Q: What are the two sequences?

A: The target is a putative bacterial pterin-4-alpha-carbinolamine dehydratase: MENLIENKCVPCSEGEERIQDSELSEYCLQIPEWKIIEEDGIKKLKRNFKFKNFIEALRFTNLVGNAAEEMHHHPVILTQWGKVEVTWWTHKIKGLHKNDFTMANKTDMLINSFFQ

The starting binder is an antibody Fv: VH: QVQLQQSDAELVKPGASVKISCKASGYTFTNEYMHWAKQKPEQGLEWIGYINLDSGSTKYNEKFKGKATLTADKSSSTAYMQLNSLTSEDSAVYFCKRGLVGHWGQGTTLTVSS VL: DIQMTQSPASLSVSVGETVTITCRASENILYVLAWYQQKQGKSPQLLVYAAAFLADGVPSRFSGSGSGTQYSLKINSLQSEDFGSYYCQHLFNYPLTFGGGTRLEIK

Predicted structure:
């Protein structure tokens, strides 16, 4: 399987194209825990994460936030007792860019570092 | 309680192969990863790779490709690491570990003696 | 590959002193770093995960800190049971490399 997911985000110009629907399945194979959803015509990557309590959920939220700041690409994060929902998409193109897959992969590495 | 029980110490000759086992007990998680690490005396730890106990999917440190082969028996919750073409550089303690930061097995000492 | 440079390689210190062990990563690892303690003849045991969070049962005299490429493990008021070896490991990208270790000896 060809590795399509980069380690770092790149600047995204307004003229860049969304990842084509025909390509999405290859990208998603590399992050199988993520689901593609569509909200108001915009495709997004979403994953839910479960935790023992709010403190652990908040710790994970902060790790995702720190990664987002470092990579200059930011998600929506919904944090509640025992659960965090992370959503990645690229606002400039109103859809999915390779950066969204990079950040989904980084998010997976972050959750896997937790003592479960 | 979760426990990882590794197979007994091995004394083998250069050129041989050995298969180390790591049995998980206590309870079963779906989509669980078993990691392996090598530790030589006076040297640090090296990550070898992982196997997903459910799917059999593997990933290896490039340094250990061709040296180590990871397999698993899902029904017995047992992971295996085979080491081939043994040399004195393979003499070490080998650990299995559940997940990225989970519990470690007790270690299996491998001695390759010429 | 991300290299982890751990220092010092060894220390001889007295009970009651404060010890700091450092790890430098060759690139930003975004807090995804664990610290382990290994007593002689035993398996490594998790002390700190995600750079700063203590594992269950670890005494509060241990603390982890750092960001980016620089991380530290601090042991306040060293106890006799704290001697042994200490390792950092990044868990950010494969391969998951360890630091070279620090042997902590009681003077």
């Amino acid at each position: 399987m060809e590795n399509l997911i980069e380690n770092k985000c790149v600047p995204c110009s307004e003229g860049e194209e969304r990842i084509q629907d025909s390509e999405l399945s290859e990208y998603c194979l590399q992050i199988p825990e993520w689901k593609i959803i569509e909200e108001d015509g915009i495709k997004k990557l979403k994953r839910n994460f479960k935790f023992k309590n709010f403190i652990e959920a908040l710790r994970f939220t902060n790790l995702v936030g720190n990664a987002a700041e470092e990579m200059h690409h930011h998600p929506v994060i919904l944090t509640q007792w025992g659960k965090v929902e992370v959503t990645w998409w690229t606002h400039k193109i109103k859809g999915l860019h390779k950066n969204d897959f990079t950040m989904a992969n980084k998010t997976d590495m972050l959750i896997n570092s937790f003592f479960q | 309680q979760v426990q990882l029980q590794q197979s007994d110490a091995e004394l083998v000759k250069p050129g041989a192969s050995v298969k180390i086992s790591c049995k998980a007990s206590g309870y079963t998680f779906t989509n669980e990863y078993m990691h392996w690490a090598k530790q030589k005396p006076e040297q640090g730890l090296e990550w070898i790779g992982y196997i997903n106990l459910d799917s059999g999917s593997t990933k290896y440190n490039e340094k250990f490709k061709g040296k180590a082969t990871l397999t698993a028996d899902k029904s017995s919750s047992t992971a295996y690491m085979q080491l081939n073409s043994l040399t004195s550089e393979d003499s070490a303690v080998y650990f299995c570990k559940r997940g990225l930061v989970g519990h470690w097995g007790q270690g299996t000492t491998l001695t390759v003696s010429s | 590959d991300i290299q982890m440079t751990q220092s010092p390689a060894s220390l001889s210190v007295s009970v009651g002193e404060t010890v700091t062990i450092t790890c430098r990563a060759s690139e930003n690892i975004l807090y995804v770093l664990a610290w382990y303690q290994q007593k002689q003849g035993k398996s490594p045991q998790l002390l700190v995960y995600a750079a700063a969070f203590l594992a269950d049962g670890v005494p509060s005299r241990f603390s982890g800190s750092g960001s980016g490429t620089q991380y530290s493990l601090k042991i306040n008021s060293l106890q006799s049971e704290d001697f042994g070896s200490y390792y950092c490991q990044h868990l950010f990208n494969y391969p998951l490399t360890f630091g070279g270790g620090t042997r902590l000896e009681i003077k």

Q: Where does it sit?

A: The site is mostly helical, spanning target E56 to M71 and K106 to F114, with loop residues such as F115 at its edge. Numbering is sequential along each chain; antibody residues carry VH or VL, and the rest are the target's. The structures and binding effects here, however believable, are computed rather than measured. Each variant is compared with the template, the best design so far.

Q: What do VH V101→A and VL L30→I do?

A: The valine, in CDR-H3, rests against S113 and F115; the leucine, in CDR-L1, against A67, E70 and M71. Predicted affinity is about the same, so the template stays. Alanine no longer reaches F115, and isoleucine trades M71 for N66, apparently at little net cost.

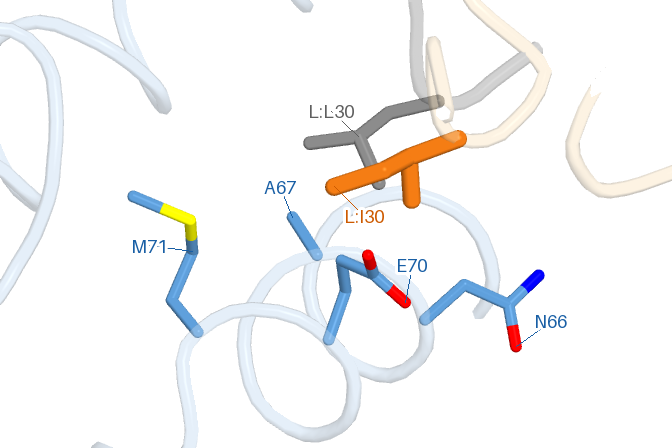
VL L30→I beside N66, A67, E70 and M71, with the old side chain gray, the new one orange and target residues blue. Only one of the repeated predictions is pictured each time, with dashes for its possible hydrogen bonds; a bond that most other predictions lack is treated as absent in the text.

Q: And VL N28→K with VL A50→L?

A: The CDR-L1 asparagine hydrogen-bonds to E70, while the CDR-L2 alanine just grazes L63. Predicted affinity is lower. The variant has no reliable modelled pose, so its contacts are unknown. Leucine may crowd a tight space, or lysine may be a poor stand-in for the shorter amide.

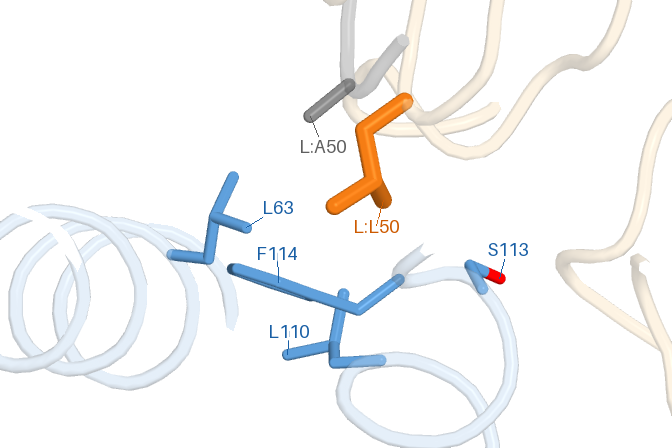
VL A50→L with target L63, L110, S113 and F114.

Q: What about VH L100→F with VL V32→T?

A: The CDR-H3 leucine lies against N112, and the CDR-L1 valine against L110. Predicted affinity is much higher, and this becomes the template. Both new residues keep those partners, while VL Y31 gains packing and a hydrogen bond with E70. The larger ring may cover N112 better, or the loops may settle differently; neither mutation can be credited alone.

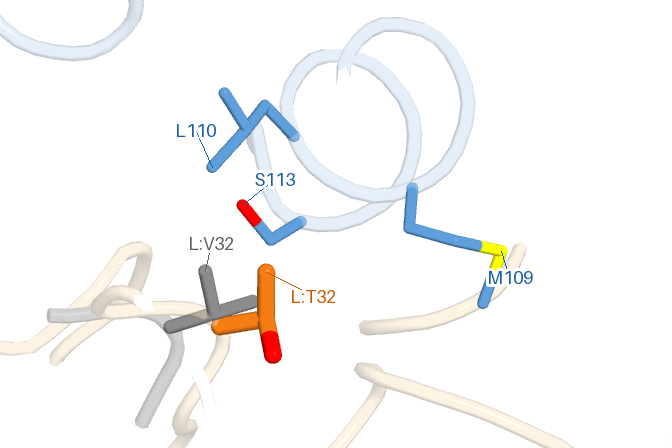
VL V32→T near target M109, L110 and S113.

Q: How do VH T28→H and VL Y49→H fare?

A: The CDR-H1 threonine has no stable target contact. The framework tyrosine hydrogen-bonds to E56 and touches S113, F114 and F115. Predicted affinity barely moves, and neither is kept. VH H28 makes no lasting contact either. VL H49 retains both phenylalanines and bonds to the F115 backbone, perhaps offsetting the loss of the E56 bond and of a salt bridge between VL D56 and K52.

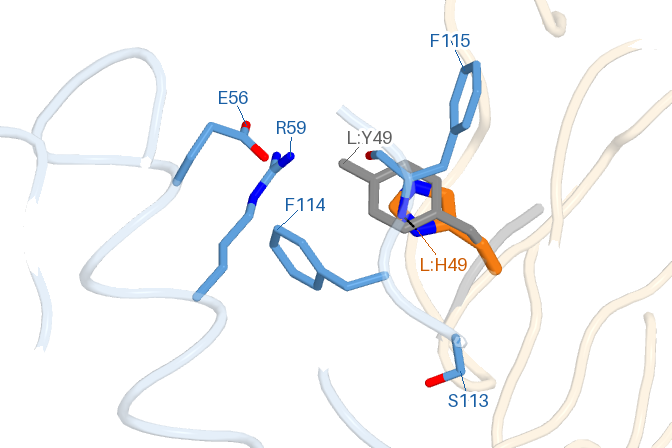
VL Y49→H among target E56, R59, S113, F114 and F115.

Q: What happens with VH F29→H alone?

A: In the template's model, this CDR-H1 ring leans on K50 and F51. Predicted affinity is essentially unchanged, and the template stands. Histidine has no persistent target contact, suggesting that the old packing contributes little.

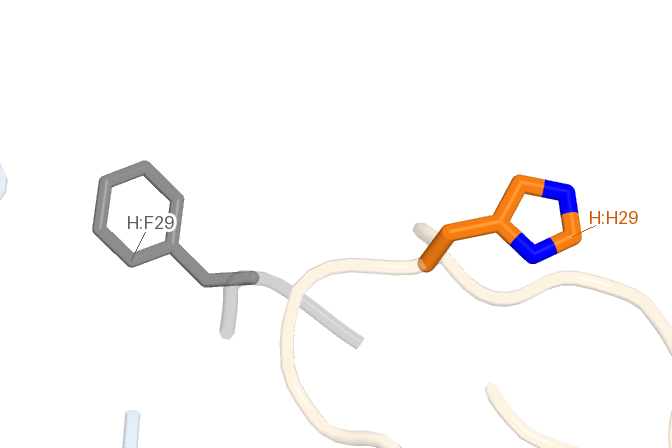
VH F29→H, with the old binder overlaid on the new pose and no target residue near enough to draw.

Q: And VL L30→Y with VL F53→E?

A: The leucine now touches A67, E70, M71 and K106; the CDR-L2 phenylalanine lies against R59 and F114. The variant has lower predicted affinity. Glutamate forms a salt bridge with R59 but gives up F114, and tyrosine keeps only A67 and E70. VL N28 and VL Y31 both lose their hydrogen bonds to E70, and VL Y31 leaves N66. One exposed ion pair probably cannot repay all that.

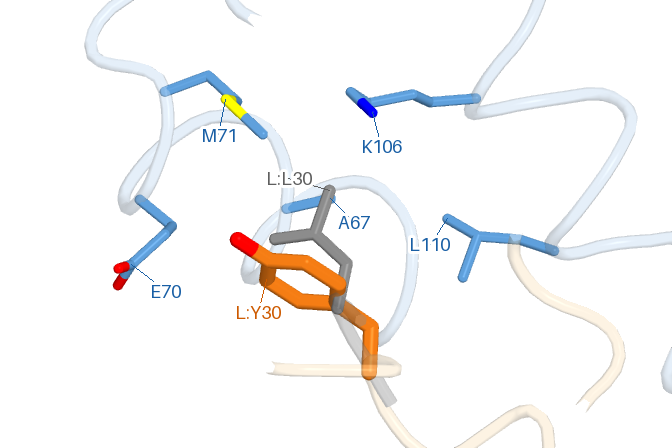
VL L30→Y beside target A67, E70, M71, K106 and L110.

Q: What comes of VH V101→P with VL L30→I?

A: The valine contacts S113 and F115, and the leucine the same four partners. Predicted affinity is much lower. Proline only brushes F115, though VH F100 now reaches it. Isoleucine swaps M71 and K106 for N66, and VL Y31 loses E70. Proline's rigid backbone may distort CDR-H3, but the isoleucine, tolerated earlier, could also matter on this template.

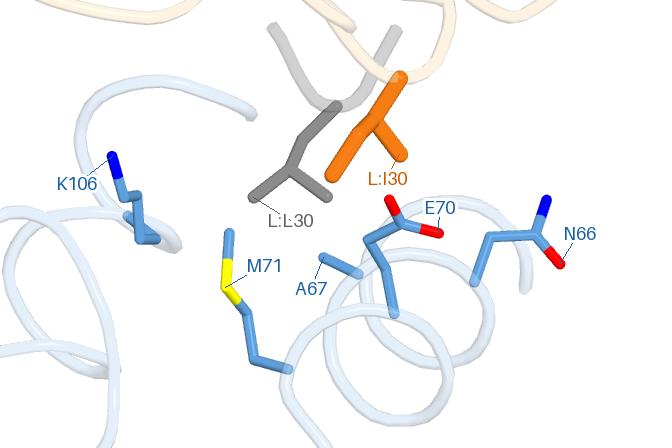
VL L30→I with target N66, A67, E70, M71 and K106.

Q: What about VH N52→K and VL F92→L?

A: The CDR-H2 asparagine has no regular partner on the target, and the CDR-L3 phenylalanine touches N7 and K106. Predicted affinity is higher, so both carry forward. Lysine only skims E33, and leucine only skims K106 and M109. Attraction between lysine and E33 might help, but such faint contacts do not explain the gain.

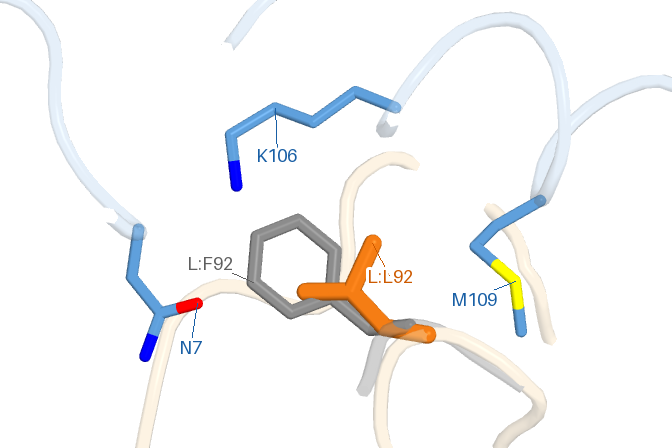
VL F92→L near target N7, K106 and M109.

Q: How does VL L30→Y do alongside VL D56→N?

A: The leucine still spans A67, E70, M71 and K106, while the CDR-L2 aspartate is in marginal contact with K52. Predicted affinity comes out lower. Asparagine stays near K52, without the complementary charge. Tyrosine loses K106, and VL Y31 again loses E70, although VL A50 gains a backbone hydrogen bond with S113. Both variants with this tyrosine disrupt bonding to E70, hinting that it is too bulky.

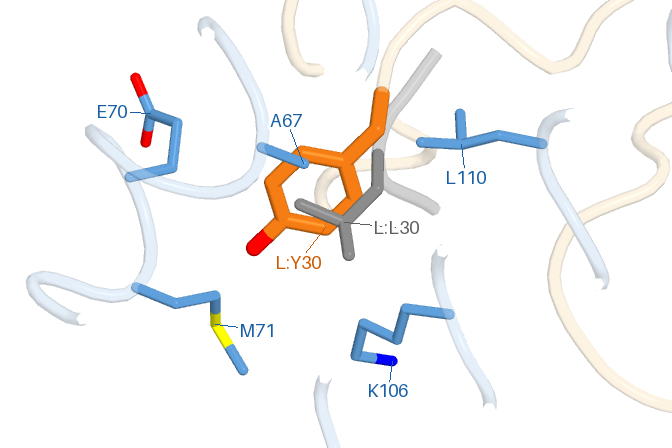
VL L30→Y against target A67, E70, M71, K106 and L110.

Q: And VL Y49→M by itself?

A: The tyrosine bonds to E56 and sits against F114 and F115. Predicted affinity holds about level, and the template is retained. Methionine keeps both phenylalanines but not the E56 bond; VL A50 gains the backbone bond with S113, and VL F53 reaches L63. An aromatic ring seems unnecessary here.

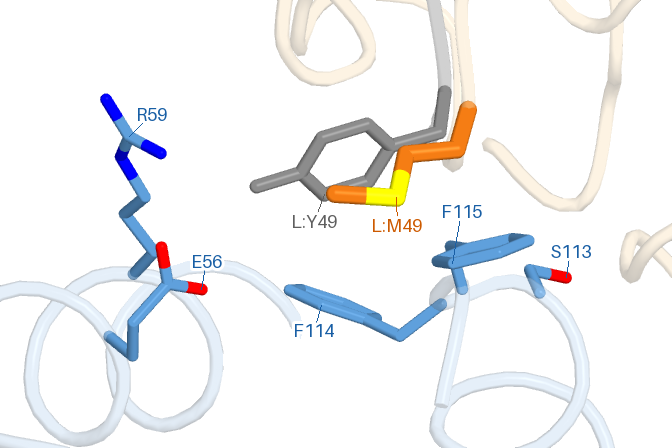
VL Y49→M among target E56, R59, S113, F114 and F115.

Q: What do VL Y49→V and VL F53→L do together?

A: The tyrosine contacts E56, F114 and F115, and the phenylalanine R59 and F114. Predicted affinity is lower. Valine touches only F115. Leucine keeps R59 and F114 and adds F115, but VH V101 and the framework's VL L46 both lose F115. Two smaller side chains may fill this patch less well.

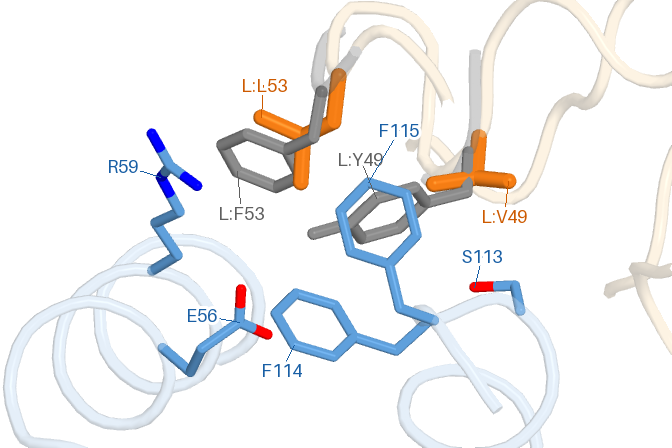
VL Y49→V and VL F53→L with target E56, R59, S113, F114 and F115.

Q: What about VH F100→N with VL Y31→H?

A: The phenylalanine covers N112; the CDR-L1 tyrosine lies along L63, N66 and E70, hydrogen-bonding to the last. This pair lowers predicted affinity. Asparagine still touches N112 and bonds to its backbone, but histidine falls short of E70. VL L30 also loses M71, VL T32 loses S113 and VL Y49 loses F115. The shorter residues seem to loosen the wider interface.

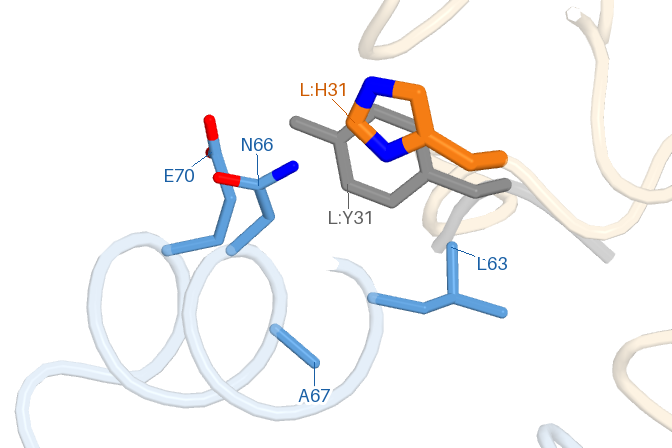
VL Y31→H beside target L63, N66, A67 and E70.

Q: And VL T32→V with VL L92→I?

A: The threonine touches L110 and S113, while the leucine lightly meets K106 and M109. Predicted affinity is much the same, so neither is adopted. Valine keeps only L110, and isoleucine settles against K106. Restoring valine at no evident cost suggests that threonine's hydroxyl is not essential, though isoleucine could mask a loss.

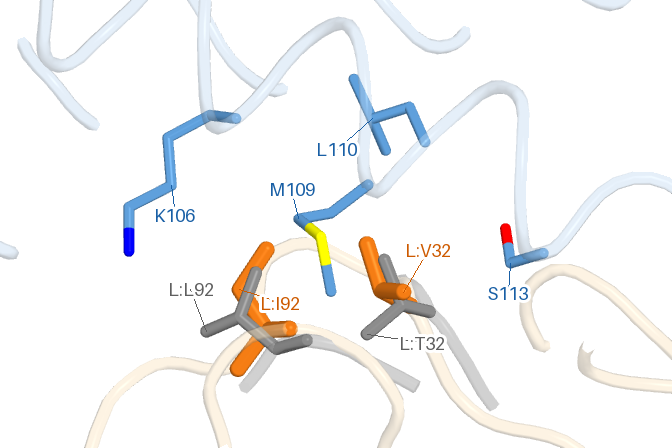
VL T32→V and VL L92→I near target K106, M109, L110 and S113.

Q: How do VL N28→D and VL L30→I fare?

A: The asparagine hydrogen-bonds to E70, and the leucine contacts A67, E70, M71 and K106. The result is lower predicted affinity. Aspartate puts a negative charge next to E70, and isoleucine retains only K106. Repulsion plausibly pushes this part of CDR-L1 off the helix.

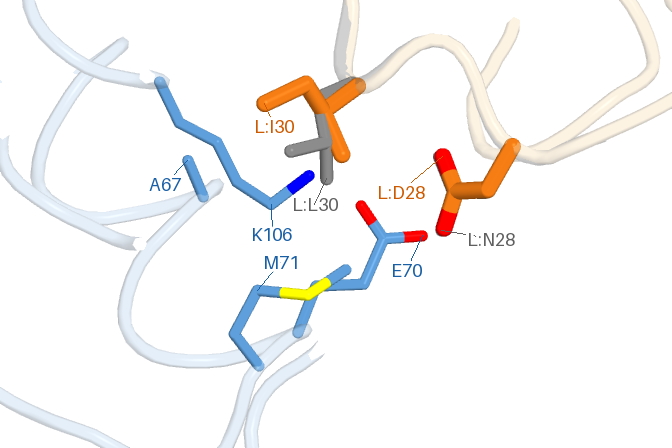
VL N28→D and VL L30→I with target A67, E70, M71 and K106.

Q: What happens with VL Y49→R?

A: The tyrosine bonds to E56 and packs with F114 and F115. Predicted affinity is higher, making this the template. Arginine forms a salt bridge with E56, lies against F114 and hydrogen-bonds to its backbone. VL A50 gains the backbone bond with S113, VL T32 reaches M109, and VL L46 moves from F115 to Q116; VH V101 also leaves F115. Combining reach with a charge that complements E56, which the other replacements do not, probably outweighs repulsion from nearby R59.

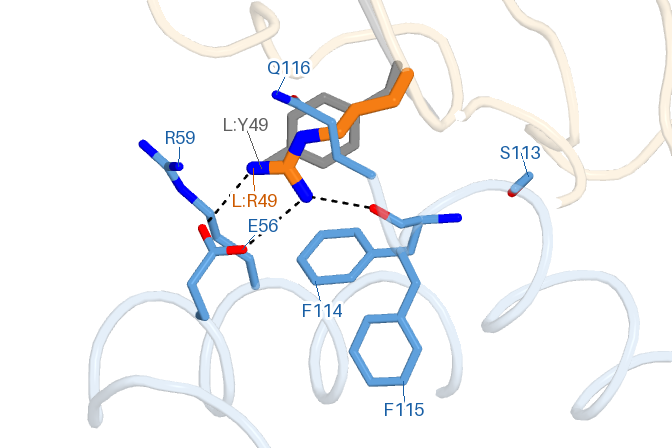
VL Y49→R among target E56, R59, S113, F114, F115 and Q116.

Q: Which design is best overall?

A: That variant, with much higher predicted affinity than the start and a confidently modelled interface. It carries VH N52→K, VH L100→F, VL V32→T, VL Y49→R and VL F92→L: VH: QVQLQQSDAELVKPGASVKISCKASGYTFTNEYMHWAKQKPEQGLEWIGYIKLDSGSTKYNEKFKGKATLTADKSSSTAYMQLNSLTSEDSAVYFCKRGFVGHWGQGTTLTVSS VL: DIQMTQSPASLSVSVGETVTITCRASENILYTLAWYQQKQGKSPQLLVRAAAFLADGVPSRFSGSGSGTQYSLKINSLQSEDFGSYYCQHLLNYPLTFGGGTRLEIK

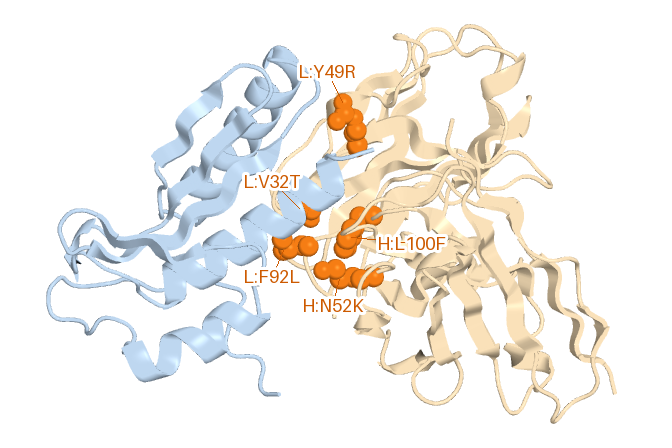
The whole final complex, with the target pale blue, the binder pale orange and side chains that differ from the start as orange spheres.

Q: So what does this target want from a binder?

A: The predictions favor an interface carried mainly by VL. Around E70, they favor neutral hydrogen-bond donors, VL N28 and VL Y31, with VL L30 packing across A67, M71 and K106. Near E56 and F114, they favor a long, positive side chain, VL R49, the one gain traced to a single mutation. Beside it, small VL A50 meets the S113 backbone, and VL F53 covers R59, L63 and F114.

The best design also places aromatic VH F100 on N112, VH V101 on S113 and compact VL T32 on L110. VH K52 and VL L92 help as a pair, for unclear reasons.

The warnings all come from paired mutations, so they are tentative. The predictions disfavor negative charge beside E70, tyrosine at VL 30, proline at VH 101, shrinking VL 49 and VL 53 together, and the combination of lysine at VL 28 with leucine at VL 50. Above all, they count against gaining one polar contact at the expense of the packing and hydrogen bonds around E70.